User: How can a binder cover a helical surface where methionine, leucine and phenylalanine lie among charged side chains? My target is a bacterial GatB/YqeY domain protein, and my design is an 88-residue minibinder.

Target: MSLKERLTEDMKQAMKSKEAGKLHLSVIRMVRANIKNVEIDSKQELSDDGVLDVVAKEVKMRRDSIEEFKKGNRPDLVENLEQEVAILMNYLPEQLSEAEVRTLVEQAVVEAKAVSPKDMGKVMAVLMPKVKGRADGKLVNTIVRELLNQ

Starting design: SSPEYIERLKKVMRKGRREAIRNGVADDPEGLFIAMVLGLMNKGINVFTLPFAQVEALAAPAIAEVQAQAAAGIDPEDDDADEEALRQ

Structure prediction before any mutation:
């Protein structure tokens, strides 16, 4: 079953759940709308890999918003966003721990023959296929910068 | 931020009202606010260059309009009235 088919089926199930399904339905509708927008802009249908990119972006936007809502002293909005992230995580592959990300970054630095922060792009080109949808981009960038500034 | 940036932001927030009604979030003001923020970020607009309270204040009229449209019983399947109502 494709990711697009899973999203459609889960939307139908959330619609049947009335009040209990409202948040799931809201999240799935936003993802499906963004998939459609990407397909219109690119003039092609997204593969599962492309759908994964949309879901990962949806997670990133919510994590960034969580940090801002914390600064704004809105724990009620933070709680809602955390529930939305949990829903989206069901569509992502198994997440990497920080230690696993560090190991992959170390390997990518060696493979790219990177020696300085100027080589960030080379490292990311090697690393991105391995961490896509499996790790927070801020964490990845932090670790790459740490290793390249040694 | 510049007055021009604020006016553009208000326009984008207002454009998202019909989608919010279609997506069934009209009766949840917190959910509407979150959806508006996420929609702007998806368009590459980082609203958090503004103070959080200002972002809330800018979104409030659009949220109130969505809630008023939902209370009036506007059916998303009858879109002719929705577009005119949202423009008013």
């Amino acid at each position: 079953m494709s990711l697009k088919e899973r999203l459609t089926e889960d939307m139908k199930q959330a619609m049947k759940s009335k009040e209990a399904g409202k948040l799931h339905l809201s999240v799935i509708r936003m993802v499906r709308a963004n998939i459609k927008n990407v397909e219109i802009d690119s003039k092609q249908e997204l593969s599962d890999d492309g759908v994964l990119d949309v879901v990962a972006k949806e997670v990133k936007m919510r994590r960034d918003s969580i940090e801002e809502f914390k600064k704004g002293n809105r724990p009620d909005l933070v709680e809602n966003l955390e529930q939305e992230v949990a829903i989206l995580m069901n569509y992502l592959p198994e997440q990497l721990s920080e230690a696993e990300v560090r190991t992959l970054v170390e390997q990518a630095v060696v493979e790219a023959k990177a020696v300085s922060p100027k080589d960030m792009g080379k490292v990311m080109a090697v690393l991105m296929p391995k961490v896509k949808g499996r790790a927070d981009g801020k964490l990845v960038n932090t670790i790459v910068r740490e290793l390249l500034n040694q | 931020s510049s007055p021009e940036y604020i006016e553009r932001l208000k326009k984008v927030m207002r454009k998202g009202r019909r989608e919010a009604i279609r997506n069934g979030v009209a009766d949840d003001p917190e959910g509407l606010f979150i959806a508006m923020v996420l929609g702007l970020m998806n368009k590459g607009i980082n609203v958090f260059t503004l103070p959080f309270a200002q972002v809330e204040a800018l979104a409030a009229p659009a949220i109130a309009e969505v809630q008023a449209q939902a209370a009036a019983g506007i059916d998303p399947e009858d879109d002719d009235a929705d577009e005119e109502a949202l423009r008013q």

Expert: It has to bury nonpolar atoms while leaving nearby charges either paired or in water. All structures and binding effects here are computed estimates, untested by experiment.

In the starting model, the binder's second helix lays Phe33, Ile34, Leu38 and Met41 across a target patch that includes Met30, Met61, Phe69, Leu77 and Leu81. Binder Phe48 and Phe52 also meet target Phe69, and binder Glu56 pairs with target Arg74.

User: What does Glu30→Trp do in the binder's second helix?

Expert: Predicted affinity is lower, so the starting sequence remains the working design. Glutamate rests against target Leu77, close to the like charge of Asp76. Tryptophan removes that repulsion, keeps the Leu77 contact and reaches target Arg74. These contacts look favorable and do not explain the loss.

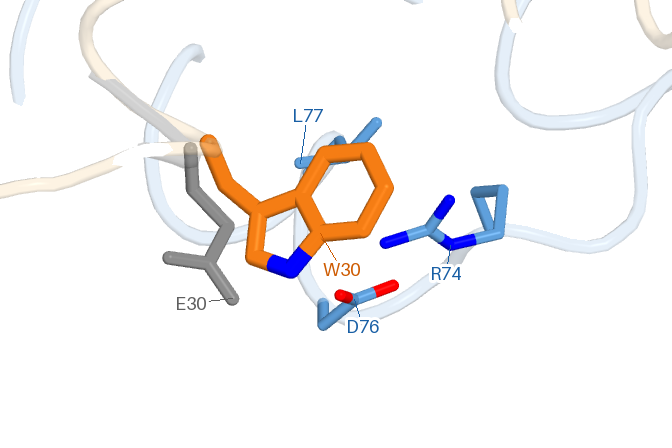
Glu30→Trp near target Arg74, Asp76 and Leu77, with the old side chain gray, the new one orange and target residues blue. Each close-up shows one of several predicted models, with close polar atoms joined by dashes; the text counts only contacts that most of the models share.

User: And Glu19→Ser, in the first helix?

Expert: Predicted binding is essentially unchanged, and the change is not kept. Neither side chain contacts the target consistently. Elsewhere, binder Val37 meets target Phe69, without evident benefit.

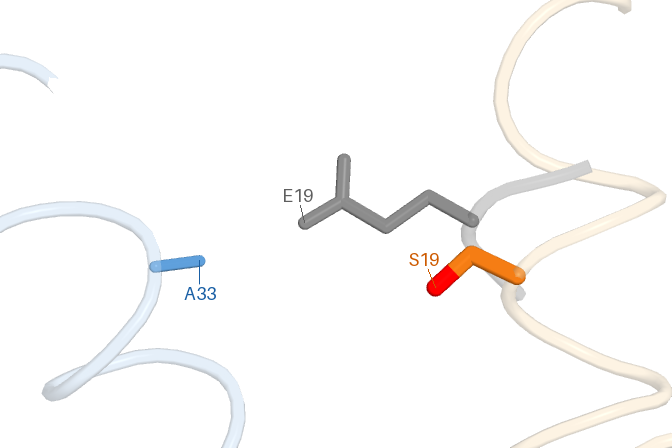
Glu19→Ser, shown with target Ala33.

User: What about Gly16→Arg + Asn46→Ser + Pro76→Glu?

Expert: This variant is predicted to bind more tightly and becomes the working design. Position 16 is in the first helix and the others are in loops, and none holds a target contact before or after. However, the backbones of binder Gly24 and Val25 gain hydrogen bonds to target Arg29 and Ser26, respectively, and Val25 replaces binder Asn23 against Arg29. Replacing a flexible glycine may steady the helix, but no single change can be credited.

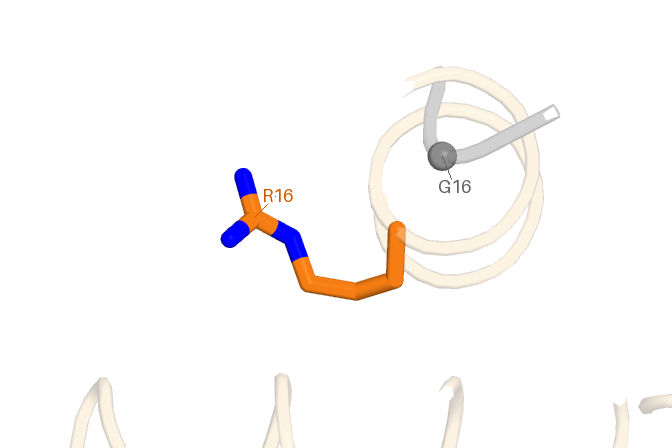
Gly16→Arg, with no target residue near enough to draw.

User: How does Glu56→Gln fare in the third helix?

Expert: Predicted binding is greatly reduced, so Glu56 stays. Glutamate forms a salt bridge with target Arg74, whereas the glutamine variant cannot be placed reliably on the target. Since the two side chains are similar in size, the negative charge is probably what matters.

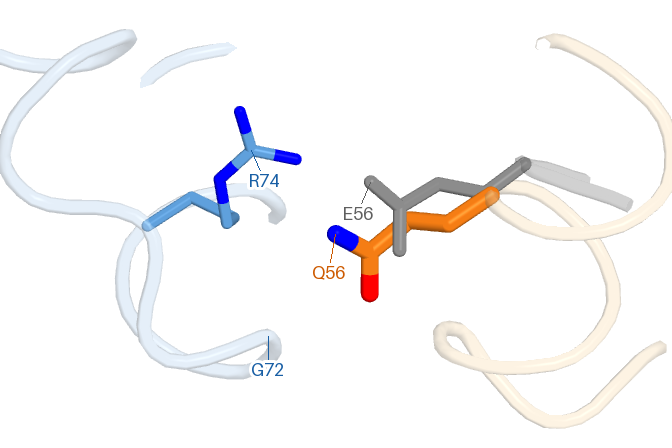
Glu56→Gln overlaid on the working design's pose, beside target Gly72 and Arg74.

User: What happens with Leu38→Trp + Asn42→Tyr + Phe48→His?

Expert: Predicted affinity is far lower, and all three are dropped. In the working design, Leu38 lies against target Met30, Met61 and Arg62, Asn42 hydrogen-bonds to target Lys57, and loop residue Phe48 covers target Ser65, Glu68 and Phe69. The variant has no dependable bound arrangement. Two larger rings on the second helix may crowd the interface, though the effects cannot be separated.

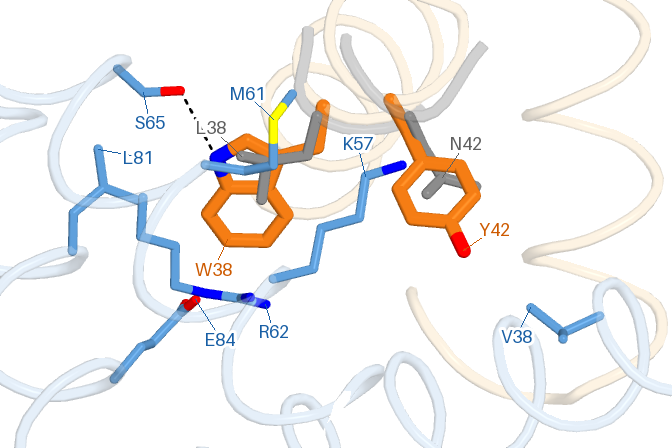
Leu38→Trp + Asn42→Tyr among target residues including Lys57, Met61 and Arg62.

User: And Leu38→Phe alone?

Expert: It is predicted to impair binding severely, so leucine remains. The modeled complex is too uncertain to assign new contacts. Both residues are hydrophobic, which suggests that the space by target Met30, Met61 and Arg62 suits a branched side chain better than a broad, rigid ring.

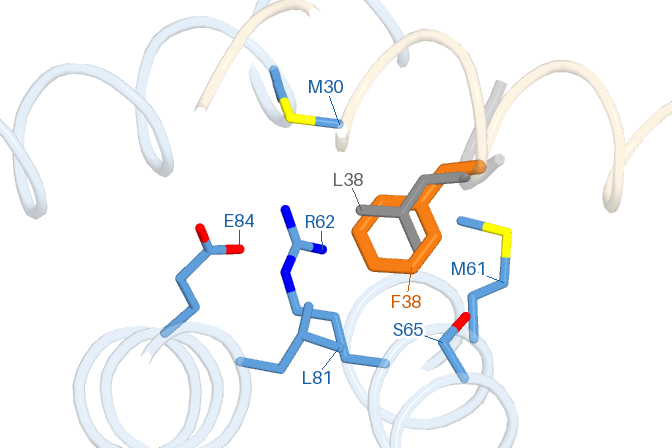
Leu38→Phe with target Met30, Met61, Arg62 and Leu81.

User: What does Thr49→Pro do in the loop before the third helix?

Expert: Predicted affinity is about the same, and threonine is retained. Neither residue engages the target steadily, and the loop appears to tolerate proline's restricted backbone.

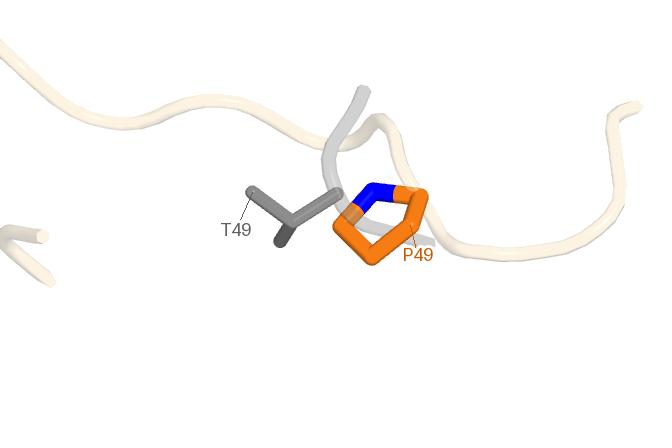
Thr49→Pro, with no target residue within drawing range.

User: How about Gly24→Gln + Ile34→Ser + Phe52→His?

Expert: This variant is predicted to bind much more weakly and is set aside. Beforehand, the Gly24 backbone bonds to target Arg29, Ile34 sits against target Leu77, Asn80 and Leu81, and Phe52 meets target Phe69, Gly72 and Arg74. Afterward, the binder's placement is uncertain. Losing nonpolar surface at position 34 is one plausible cause, but it is not isolated.

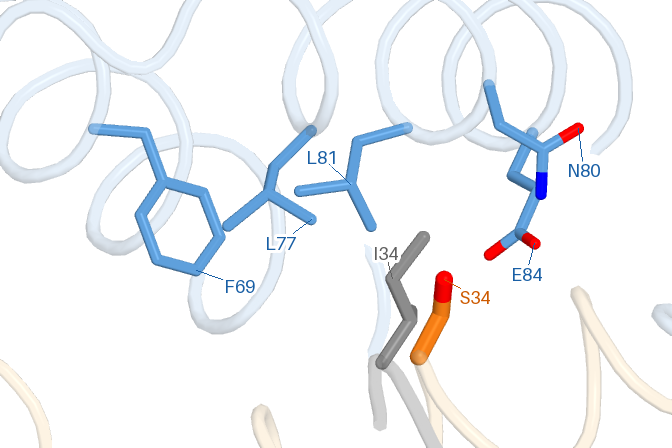
Ile34→Ser near target Phe69, Leu77, Asn80 and Leu81.

User: What is the effect of Glu30→Phe?

Expert: Predicted affinity is much lower, so glutamate stays. Phenylalanine removes the charge near target Asp76, but no trustworthy complex shows whether it still meets Leu77. Together with the tryptophan result, this suggests that aromatic rings fit this partly charged edge poorly.

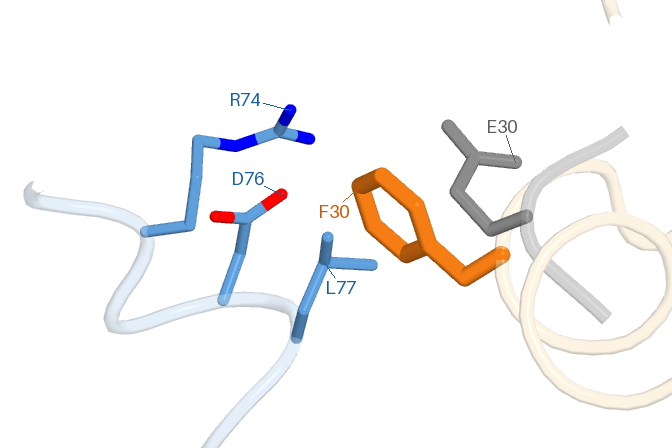
Glu30→Phe beside target Arg74, Asp76 and Leu77.

User: And Arg17→Met, in the first helix?

Expert: Predicted binding is improved, and Met17 joins the working design. Neither arginine nor methionine has a lasting target contact, but binder Val37 now meets target Phe69, and binder Phe52 reaches target Glu68. The effect may be indirect, through how the helices settle. The Val37 contact also appears with Glu19→Ser, so it is unlikely to be the whole explanation.

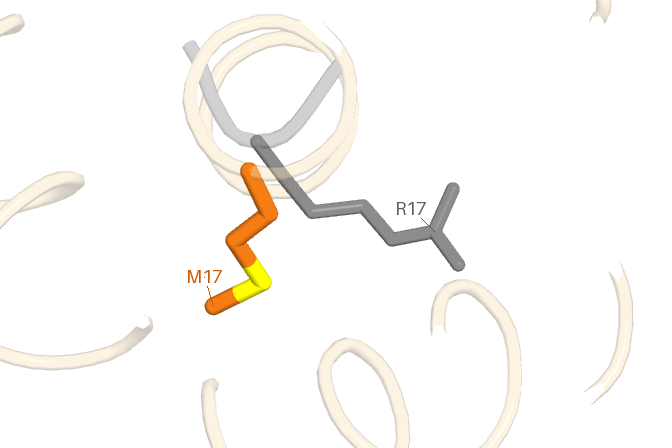
Arg17→Met, with no target residue close enough to show.

User: What comes of Asn23→Glu + Val25→Leu + Leu38→Phe?

Expert: The combination is predicted to impair binding and is not adopted. Position 23 only grazes the target either way. In the loop, Leu25 keeps valine's contacts with target Arg29 and Met30 but loses the backbone hydrogen bond to Ser26. Phe38 retains leucine's partners and adds target Leu81, so the ring can be accommodated here, though perhaps at a cost. Binder Glu30 gains a salt bridge to target Arg74, while binder Val37 leaves target Phe69. No one change can be blamed.

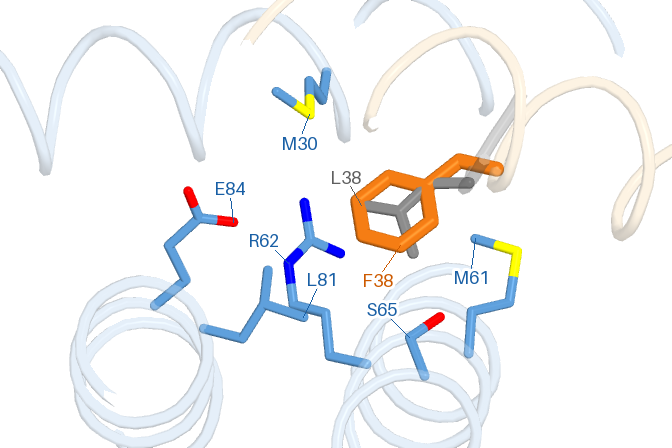
Leu38→Phe in the combined variant, with target Met30, Met61, Arg62 and Leu81.

User: What about Phe48→Trp?

Expert: There is little difference in predicted affinity, so Phe48 stays. Tryptophan keeps the contacts with target Glu68 and Phe69 and adds a hydrogen bond to Ser65. Meanwhile, binder Phe52 trades target Glu68 for Leu77, and binder Val37 loses target Phe69. The gains and losses may cancel, or this loop position may contribute little.

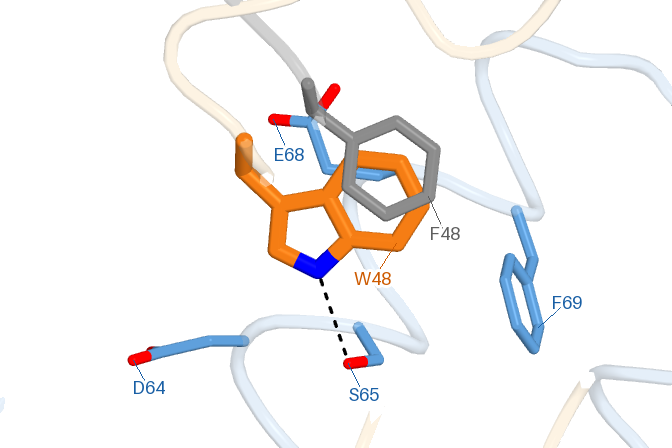
Phe48→Trp alongside target Asp64, Ser65, Glu68 and Phe69.

User: How does Glu30→Gln compare?

Expert: Predicted binding is effectively unchanged, as is the working design. Glutamine still touches target Leu77 and carries no charge to repel Asp76. Binder Asn42 gains a backbone hydrogen bond to target Lys57, while binder Ile34 loses target Leu81. The repulsion therefore seems to cost little.

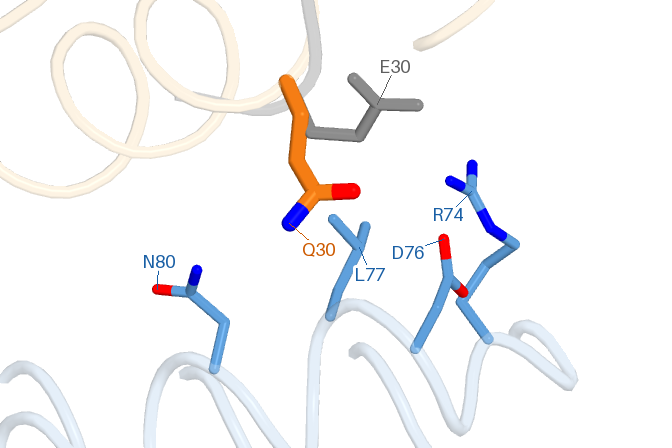
Glu30→Gln near target Arg74, Asp76, Leu77 and Asn80.

User: And Gly24→Ser + Glu30→Leu + Ile34→Asn?

Expert: This variant is predicted to bind more weakly and is discarded. Ser24 preserves the backbone bond to target Arg29, and Leu30 still meets target Leu77. Asn34 keeps target Leu81 and hydrogen-bonds to Glu84, but gives up isoleucine's contacts with Phe69, Leu77 and Asn80. Binder Phe52 also loses target Glu68. A polar bond may be poor compensation for nonpolar burial, although the other changes could contribute.

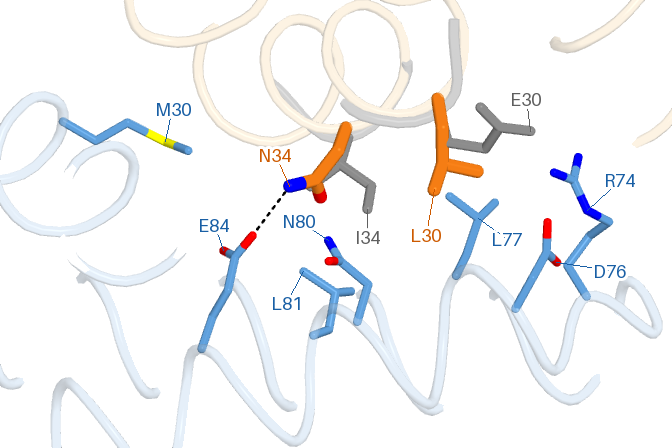
Ile34→Asn + Glu30→Leu with target Asp76, Leu77, Leu81 and Glu84.

User: What does Phe48→Asp do?

Expert: Predicted affinity stays roughly level, and the change is not carried forward. The ring's contacts with target Glu68 and Phe69 shrink to a glancing touch on Glu68, and binder Phe52 loses its own Glu68 contact. The ring at position 48 thus appears dispensable, despite sitting in the interface.

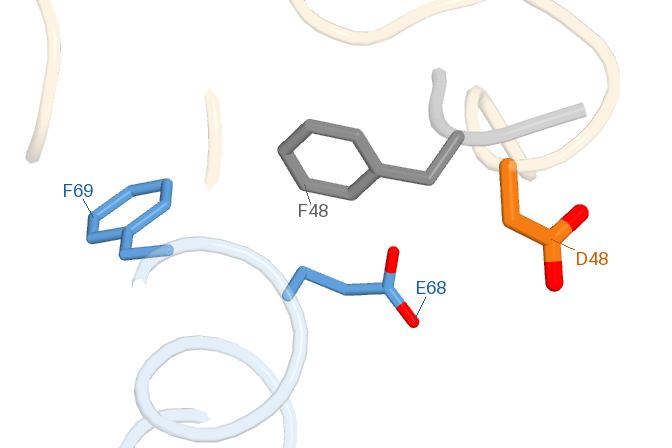
Phe48→Asp beside target Glu68 and Phe69.

User: What happens with Phe33→Tyr + Val37→Arg + Glu56→Ile?

Expert: Predicted binding is sharply reduced, and none is kept. In the working design, Phe33 touches target Phe69 and Leu77, Val37 touches that same Phe69, and Glu56 pairs with target Arg74. The variant's contacts cannot be read with confidence. Losing the salt bridge could suffice, judging by Glu56→Gln, and polar groups on the nonpolar face may add to the cost.

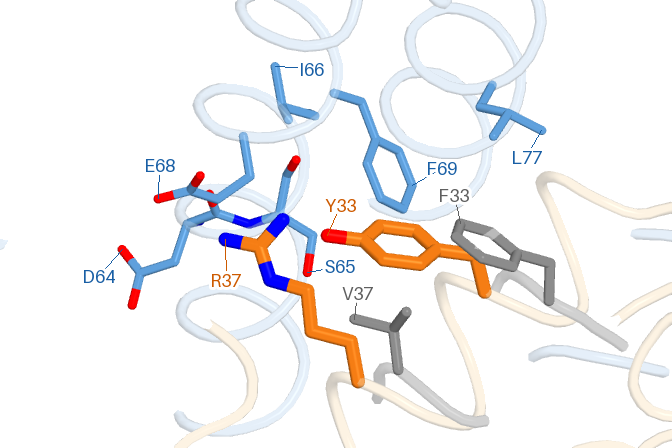
Val37→Arg + Phe33→Tyr overlaid on the working design's pose, near target Ser65, Glu68, Phe69 and Leu77.

User: How about Asn23→Asp + Ile34→Tyr + Phe52→Trp?

Expert: Predicted affinity is far lower, so the working design stands. Asp23 rests against target Ala33, which asparagine only brushes. Tyr34 hydrogen-bonds to target Asn80 and the Leu77 backbone but loses Phe69 and Leu81. Trp52 keeps only target Phe69, and binder Glu30 and Phe33 both leave target Leu77, with Phe33 also losing Phe69. The larger rings may together prop the surfaces apart.

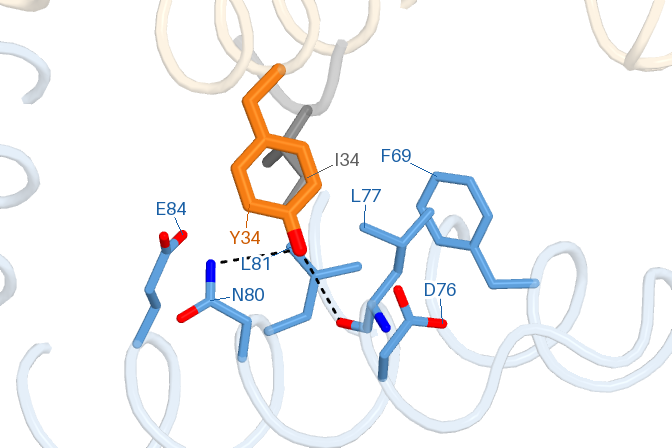
Ile34→Tyr among target Phe69, Leu77, Asn80 and Leu81.

User: And Ile34→Val + Phe48→Asp + Phe52→His?

Expert: Predicted binding is about unchanged, and the variant is not adopted. Val34 loses target Phe69 and Asn80 but holds Leu77 and Leu81. Asp48 sits near the like charge of target Glu68. His52 leaves target Phe69 and Arg74, hydrogen-bonds to the Glu68 side chain and backbone, and touches Lys71 and Gly72. Binder Glu30 also gains a salt bridge to target Arg74. These polar contacts may offset the lost packing.

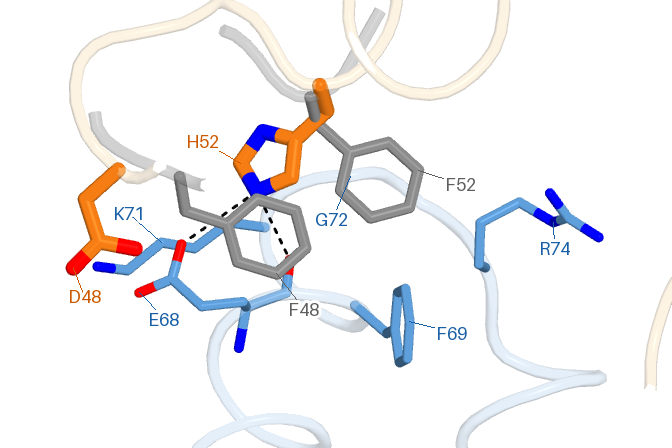
Phe52→His + Phe48→Asp with target Glu68, Phe69, Lys71, Gly72 and Arg74.

User: Which design comes out best overall?

Expert: The design carrying Gly16→Arg + Arg17→Met + Asn46→Ser + Pro76→Glu. Its predicted affinity is far higher than the starting design's, and its interface is modeled with confidence, although none of these residues steadily contacts the target.

Final design: SSPEYIERLKKVMRKRMREAIRNGVADDPEGLFIAMVLGLMNKGISVFTLPFAQVEALAAPAIAEVQAQAAAGIDEEDDDADEEALRQ

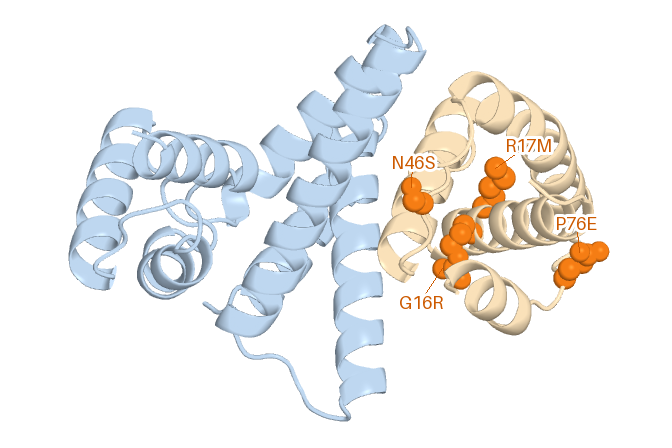
The final complex, with the target pale blue, the binder pale orange and side chains that differ from the start as orange spheres.

User: What does this target want from a binder?

Expert: The predictions favor a nonpolar face on the second helix, with binder Phe33, Ile34 and Val37 over target Phe69, Leu77 and Leu81, and binder Leu38 and Met41 around target Met61. Leucine is preferred to phenylalanine at 38. Position 34 seems to suit isoleucine or valine, though that evidence comes only from combined changes.

Around this core, the predictions favor a negative charge at binder position 56, facing target Arg74. The best model also has hydrogen bonds from binder Asn42 to target Asn34 and Lys57, and from the binder's Gly24 and Val25 backbones to target Arg29 and Ser26. Binder position 48 is permissive, and 52 accepts histidine in one combination.

The predictions argue against aromatic rings at binder positions 30 and 38, neutralizing Glu56 and, less certainly, polar or bulky residues at 34. They favor preserving this interface while exploring positions outside it, including those on the first helix.